# Minibinder variants against a polymerase nucleotidyl transferase domain-containing protein

The target is a polymerase nucleotidyl transferase domain-containing protein from Pseudomonadota.

Target sequence: MRPSVALNLNRNAARKIVNRFRATNLRVFGSVLHGTDKDDSDLDLLVDTLPGATLFDLGELQVELEELLGVNVDLLTLGDLPPKFRDQVVGEARPV

Starting binder sequence: NNEAKKVRPNTRRGRAVVKYIKFLSQFFIDQLEDALADMKAAGDTSPRALEIMRQILEAIAKLKAVLKSNVYEIKDVEALFAQVYEILERVQ

All structures here are predictions, and every binding outcome is computed from them rather than measured.

## 1. What does Q92A do at the binder's tail?

The binder's last residue, Q92, lies in a loop against target K84. With alanine there, predicted affinity is essentially unchanged. A92 only grazes target P83 and K84, so the glutamine's contact seems to contribute little. The starting design remains the baseline.

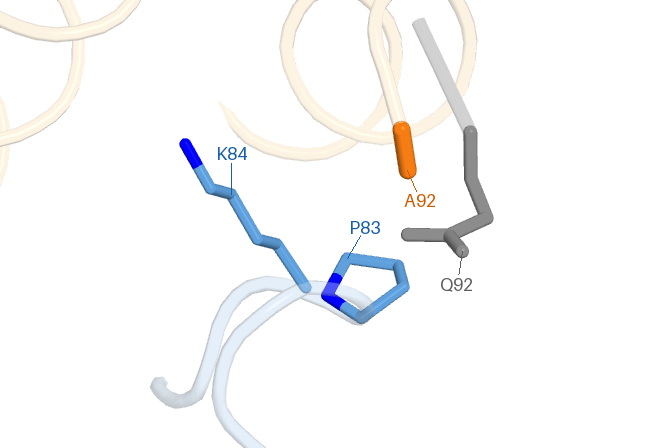
Q92A beside target P83 and K84, with the old side chain gray, the new one orange and target residues blue. In every panel, a dashed line is a polar contact in that particular model; the text follows the consensus of the predictions, so the two can differ.

## 2. How does V17A fare in helix 1?

Binder V17 rests against target L55 and F56. The alanine variant is a better predicted binder and becomes the baseline. A17 keeps only the F56 contact. A smaller side chain may let the helix settle more comfortably against this hydrophobic patch.

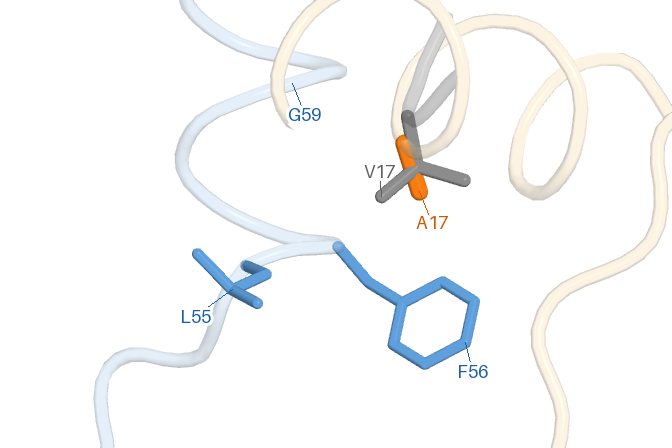
V17A with target L55, F56 and G59.

## 3. What happens with V7W?

V7, in a binder loop, touches target F56. Tryptophan here is expected to reduce affinity and is not kept. W7 still meets F56, and binder E78 gains contact with target L55, so the contacts do not explain the decline.

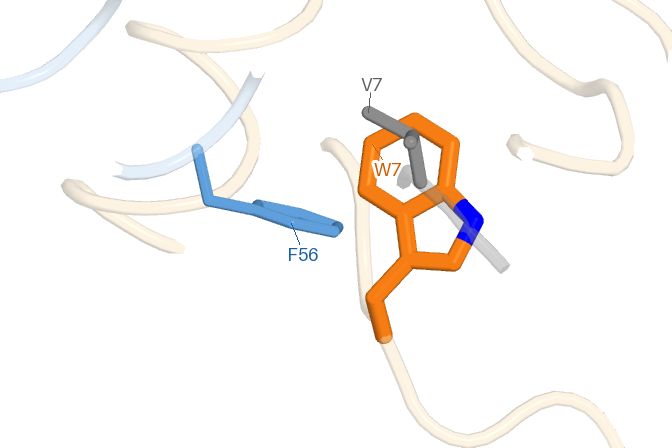
V7W near target F56, with the old binder laid onto the new pose.

## 4. What is the effect of A4L?

Binder A4 sits in a loop, just within reach of target F56. The predicted effect of leucine is neutral, and A4 stays. L4 makes fuller contact with F56, which suggests that extra hydrophobic contact from this loop is worth little.

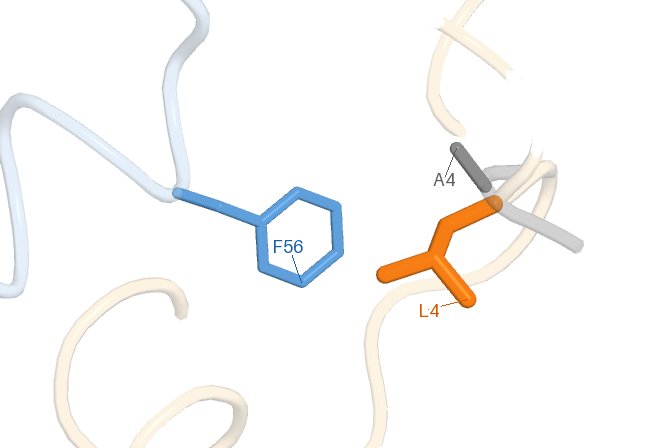
A4L beside target F56.

## 5. How does Y20F+F27Y+Q31K+E89D compare?

In binder helix 1, Y20 lies against target L55, L58, G59, Q62 and L75 and hydrogen-bonds to the L75 backbone. Binder F27 covers target L76, L81 and F85, while Q31 brushes that same F85. In helix 3, E89 touches target P83.

Predicted affinity falls, and the baseline stands. F20, lacking a hydroxyl, loses the hydrogen bond and the Q62 contact, and Y27 retains only L76. K31 and D89 touch what their predecessors did. The losses at positions 20 and 27 are plausible causes, though neither is isolated.

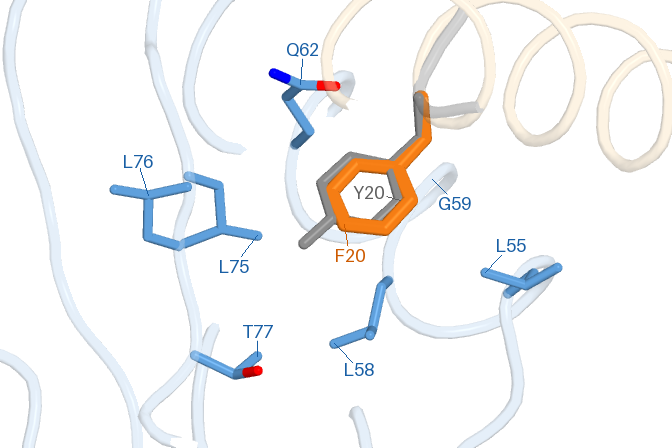
Y20F among target L55, L58, G59, Q62, L75, L76 and T77.

## 6. What follows from R12Q?

R12, in binder helix 1, forms a salt bridge with target E67. Glutamine leaves predicted affinity about level and is not adopted. Q12 has no lasting target contact, and binder Y85 loses its contact with target P83. The bridge appears dispensable, perhaps because water competes for these charges.

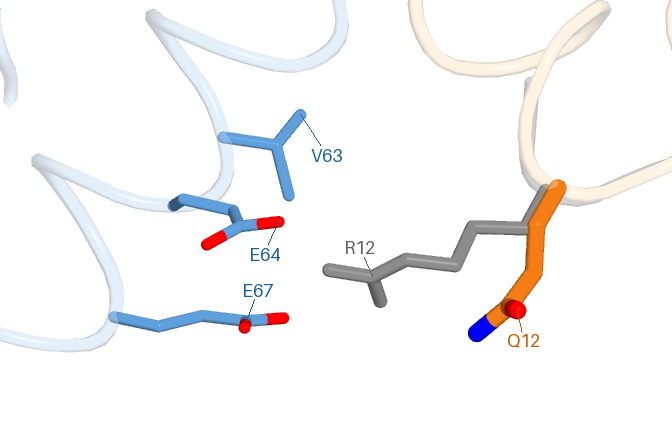
R12Q with target V63, E64 and E67.

## 7. What does R13M+I21F+F23V+I74Y do?

In binder helix 1, R13 lies against target F56 and E60 and forms salt bridges with D57 and E60. Binder I21 touches target L55, and binder F23 spans target D74, L75 and L76. From helix 3, I74 meets target F56.

This variant is a far poorer predicted binder and is dropped. It cannot be placed reliably on the target, so its contacts are unknown. Removing a charge while resizing hydrophobic side chains may spoil the fit, but no single mutation can be blamed.

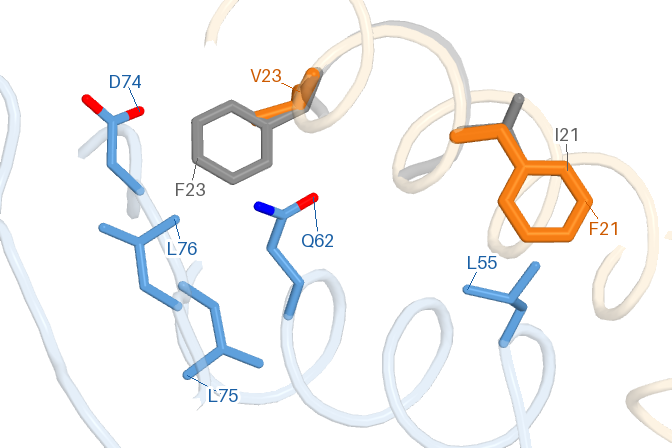
F23V and I21F, with the variant laid onto the earlier design's pose, near target L55, Q62, D74, L75 and L76.

## 8. How does R12K fare?

Lysine preserves the positive charge with which binder R12 pairs with target E67. Predicted affinity hardly moves, so arginine stays. K12 finds no steady partner on the target, and as with glutamine, the salt bridge seems to matter little.

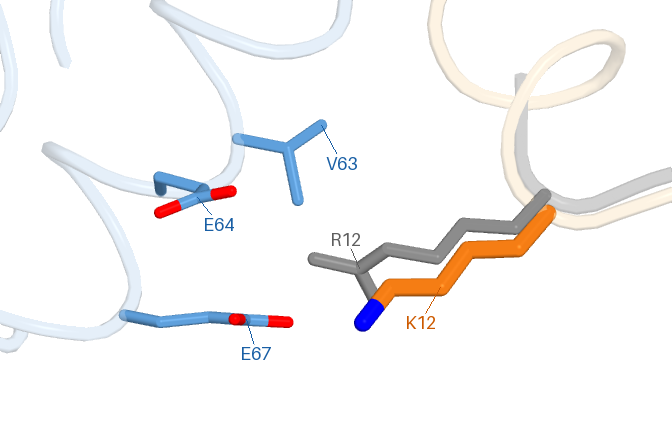
R12K with target V63, E64 and E67.

## 9. What comes of R13I+I21N+F23R+I74E?

Binder R13 pairs with target D57 and E60 and, like binder I74, touches target F56. Binder I21 meets target L55, and F23 lies along the target strand from D74 to L76.

The predicted effect is strongly negative, and the baseline is retained. No dependable bound arrangement emerges. Polar or charged groups are costly to bury against hydrophobic residues, which may explain the result together with the loss of R13's charge.

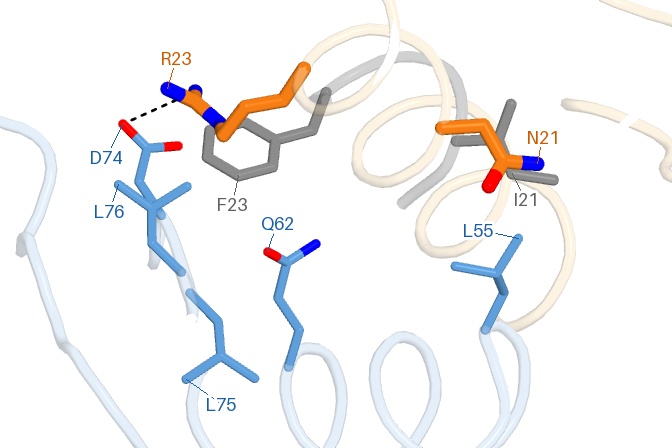
F23R and I21N with target L55, Q62, D74, L75 and L76.

## 10. What about Y20K+F28T+I74K+E89H?

Binder Y20 nestles between the target's L55–Q62 stretch and L75, whose backbone it hydrogen-bonds. Further along helix 1, F28 grazes target D80. In helix 3, I74 touches target F56 and E89 touches target P83.

Predicted affinity falls sharply, and none of the mutations is kept. The binder's placement is too uncertain to assign contacts. Lysines facing the hydrophobic surface around target L55 and F56 are a possible cause, though the other mutations may contribute.

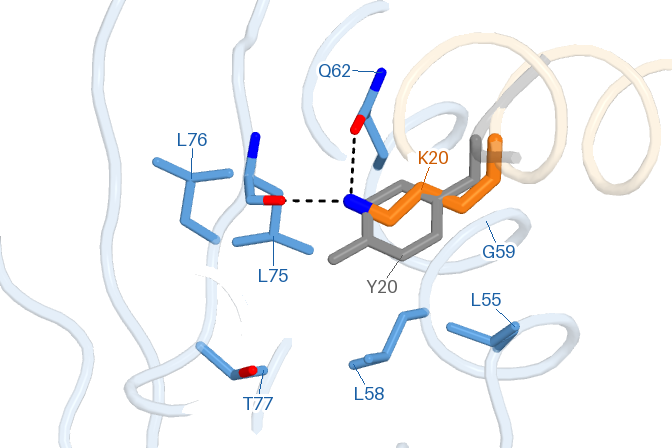
Y20K among target L55, L58, G59, Q62, L75, L76 and T77.

## 11. What does Q31A change?

Q31, in binder helix 1, makes only glancing contact with target F85. Alanine is expected to enhance affinity, and the baseline becomes V17A+Q31A.

A31 itself just brushes target P82, but other contacts shift. Binder F81 reaches target L55, binder Y85 moves from target P83 to G79, and binder E89 gains a salt bridge with target R86. The small side chain may allow helix 3 to seat better.

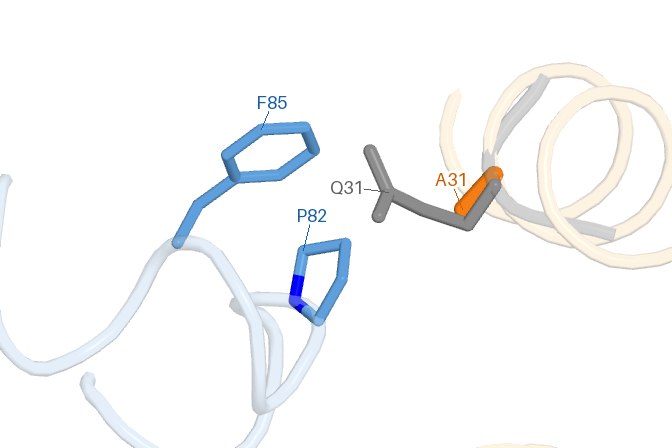
Q31A near target P82 and F85.

## 12. How does F27H compare?

In this baseline, binder F27 contacts target L76 and P82. The histidine variant is a comparable predicted binder, so the baseline holds.

H27 keeps L76, gives up P82 and hydrogen-bonds to the target D80 backbone. Binder L24 now touches D80 and binder Y85 hydrogen-bonds to it, while R13 loses its bridge to target D57. These gains and losses may cancel.

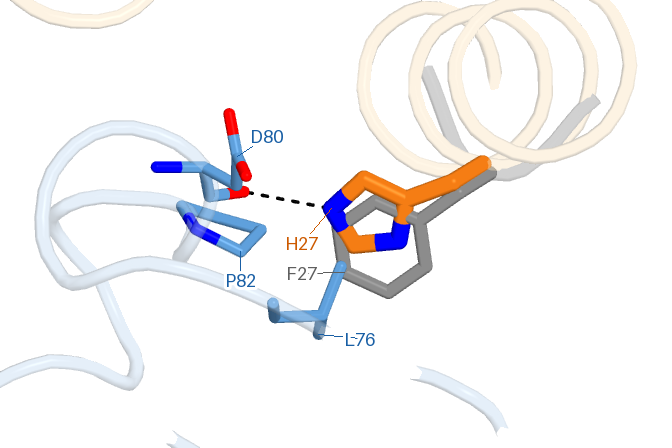
F27H with target L76, D80 and P82.

## 13. What happens with K5N+F27H+F28H+I74L?

The binder's loop residue K5 has no steady target partner. In helix 1, F27 touches target L76 and P82, and F28 touches target D80. In helix 3, I74 now rests on target L55.

Predicted affinity rises, and all four mutations join the baseline. N5 makes no lasting contact. H27 lies against target L76 and D80 and hydrogen-bonds to the D80 backbone, H28 keeps D80, and L74 reaches both L55 and F56. Binder A31 settles onto target P82, while R13 loses its bridge to target D57.

Since F27H alone is neutral, the gain probably needs another of the mutations or the combination. Leucine's wider coverage of the hydrophobic patch and more polar surroundings for D80 are both candidates.

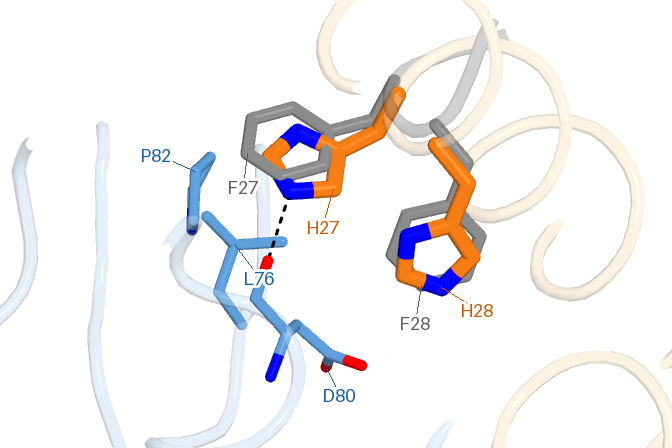
F27H and F28H with target L76, D80 and P82.

## 14. How does A17W+A31Y+L74W+L88I fare?

In binder helix 1, A17 touches target F56 and A31 touches target P82. In helix 3, L74 covers target L55 and F56, and L88 meets target P83.

The result is a poorer predicted binder, which is set aside. W17 adds target L55 and Y31 adds target F85, but W74 keeps only F56 and I88 shifts to P82. Binder Y85 gains packing and a hydrogen bond with target D80. Binder I21 and H27 lose their packing against target L55 and D80 respectively, and binder D34 loses a salt bridge with target K84. The bulky rings may push neighbouring residues off their partners.

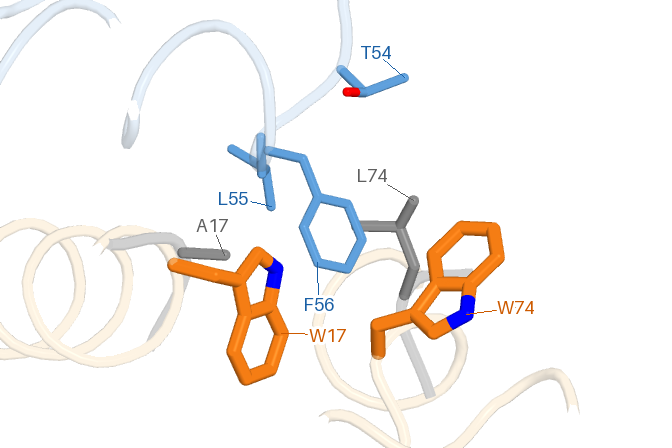
L74W and A17W with target T54, L55 and F56.

## 15. What is the effect of A82K?

A82, in binder helix 3, has no regular contact with the target. Lysine makes no appreciable difference to predicted affinity and is not carried forward. K82 also finds no partner, which probably explains the indifference.

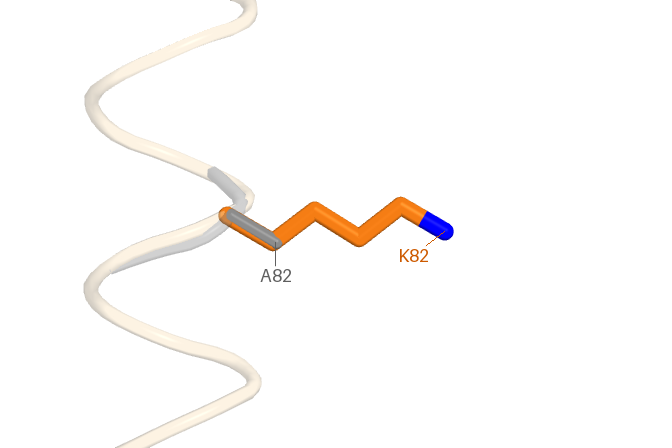
A82K, with no target residue close enough to be drawn.

## 16. What follows from R13N+F23V+D38Y+L74Q?

Binder R13 lies against target F56 and forms a salt bridge with E60. Also in helix 1, F23 covers target D74 and L76, and D38 pairs with target K84. Binder L74 sits on target L55 and F56.

These mutations are expected to reduce affinity greatly, so the baseline stays. N13 holds only a hydrogen bond to E60, V23 skims target Q62 and D74, Y38 has no steady partner, and Q74 scarcely reaches target T54, L55 and F56. Binder A31, D34 and F81 also lose target P82, K84 and L55 respectively. Binder Y85 gains a hydrogen bond to target D80 and Q92 meets target K84, but these apparently cannot offset the lost packing and charge pairs.

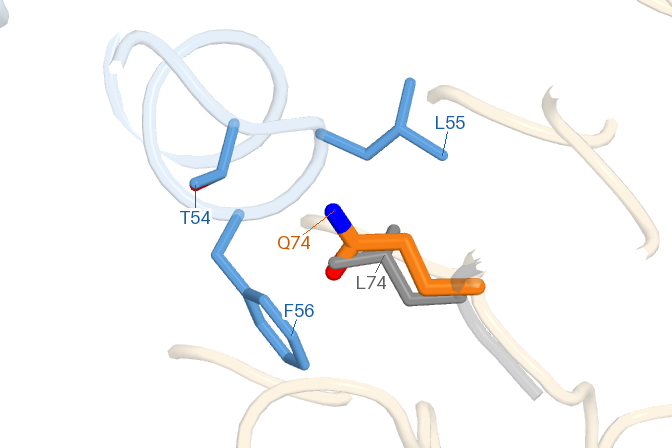
L74Q with target T54, L55 and F56.

## 17. What does K68E+D76E+Y85Q+R90M do?

Binder K68 in helix 2, and D76 and R90 in helix 3, have no lasting target contacts. Y85, also in helix 3, touches target G79.

The predicted effect is negligible, and the baseline is unchanged. Q85 hydrogen-bonds to target R86 and the backbone of G79 and D80, while the other new residues remain without partners. Those bonds may simply compensate for the tyrosine's packing.

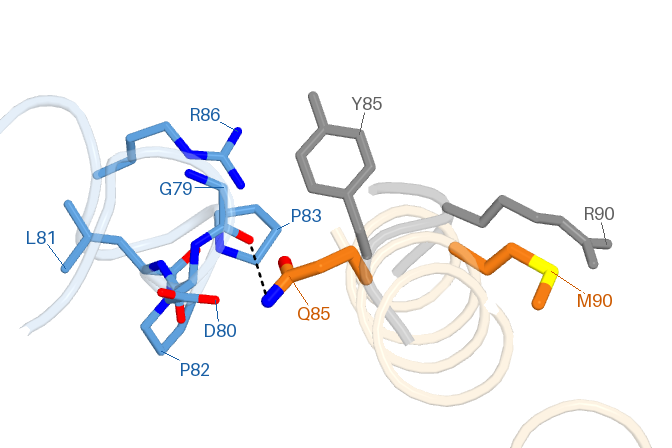
Y85Q and R90M with target G79, D80, L81, P82, P83 and R86.

## Which design ranks highest?

Variant 13, which carries K5N+V17A+F27H+F28H+Q31A+I74L relative to the start, is the best overall and a far better predicted binder than the starting design.

Final binder sequence: NNEANKVRPNTRRGRAAVKYIKFLSQHHIDALEDALADMKAAGDTSPRALEIMRQILEAIAKLKAVLKSNVYELKDVEALFAQVYEILERVQ

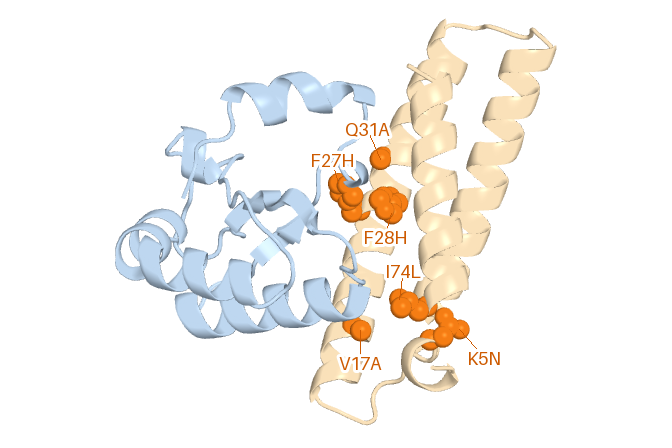
The whole final complex, with the target pale blue, the binder pale orange and side chains that differ from the start as orange spheres.

## What does this target want from a binder?

The predictions favor close hydrophobic cover for target L55 and F56, supplied by binder V7, A17, I21, L74, V77 and F81. Alongside, they favor aromatic side chains against the target's D74–L76 strand: binder F23, and Y20 with its hydrogen bond to the backbone. They also favor binder R13, which both lies on target F56 and pairs with E60. The evidence for positions 13, 20, 21, 23 and 74 comes only from combined mutations.

The clearest individual preferences are for small residues, with alanine at binder positions 17 and 31 each raising predicted affinity. Histidines at 27 and 28 suit the surface around target D80 as part of the best combination, though H27 alone brings no gain.

Binder K19 pairs with target E66, D34 and D38 with target K84, and E89 with target R86. None of these salt bridges is tested alone, and the one between binder R12 and target E67 can go at little predicted cost.

The predictions disfavor tryptophan at binder position 7, as well as combinations that put bulky rings at 17, 31 and 74, place polar or charged side chains at 21, 23 or 74, or replace R13, Y20 or F23. Added contact alone does not reliably raise predicted affinity.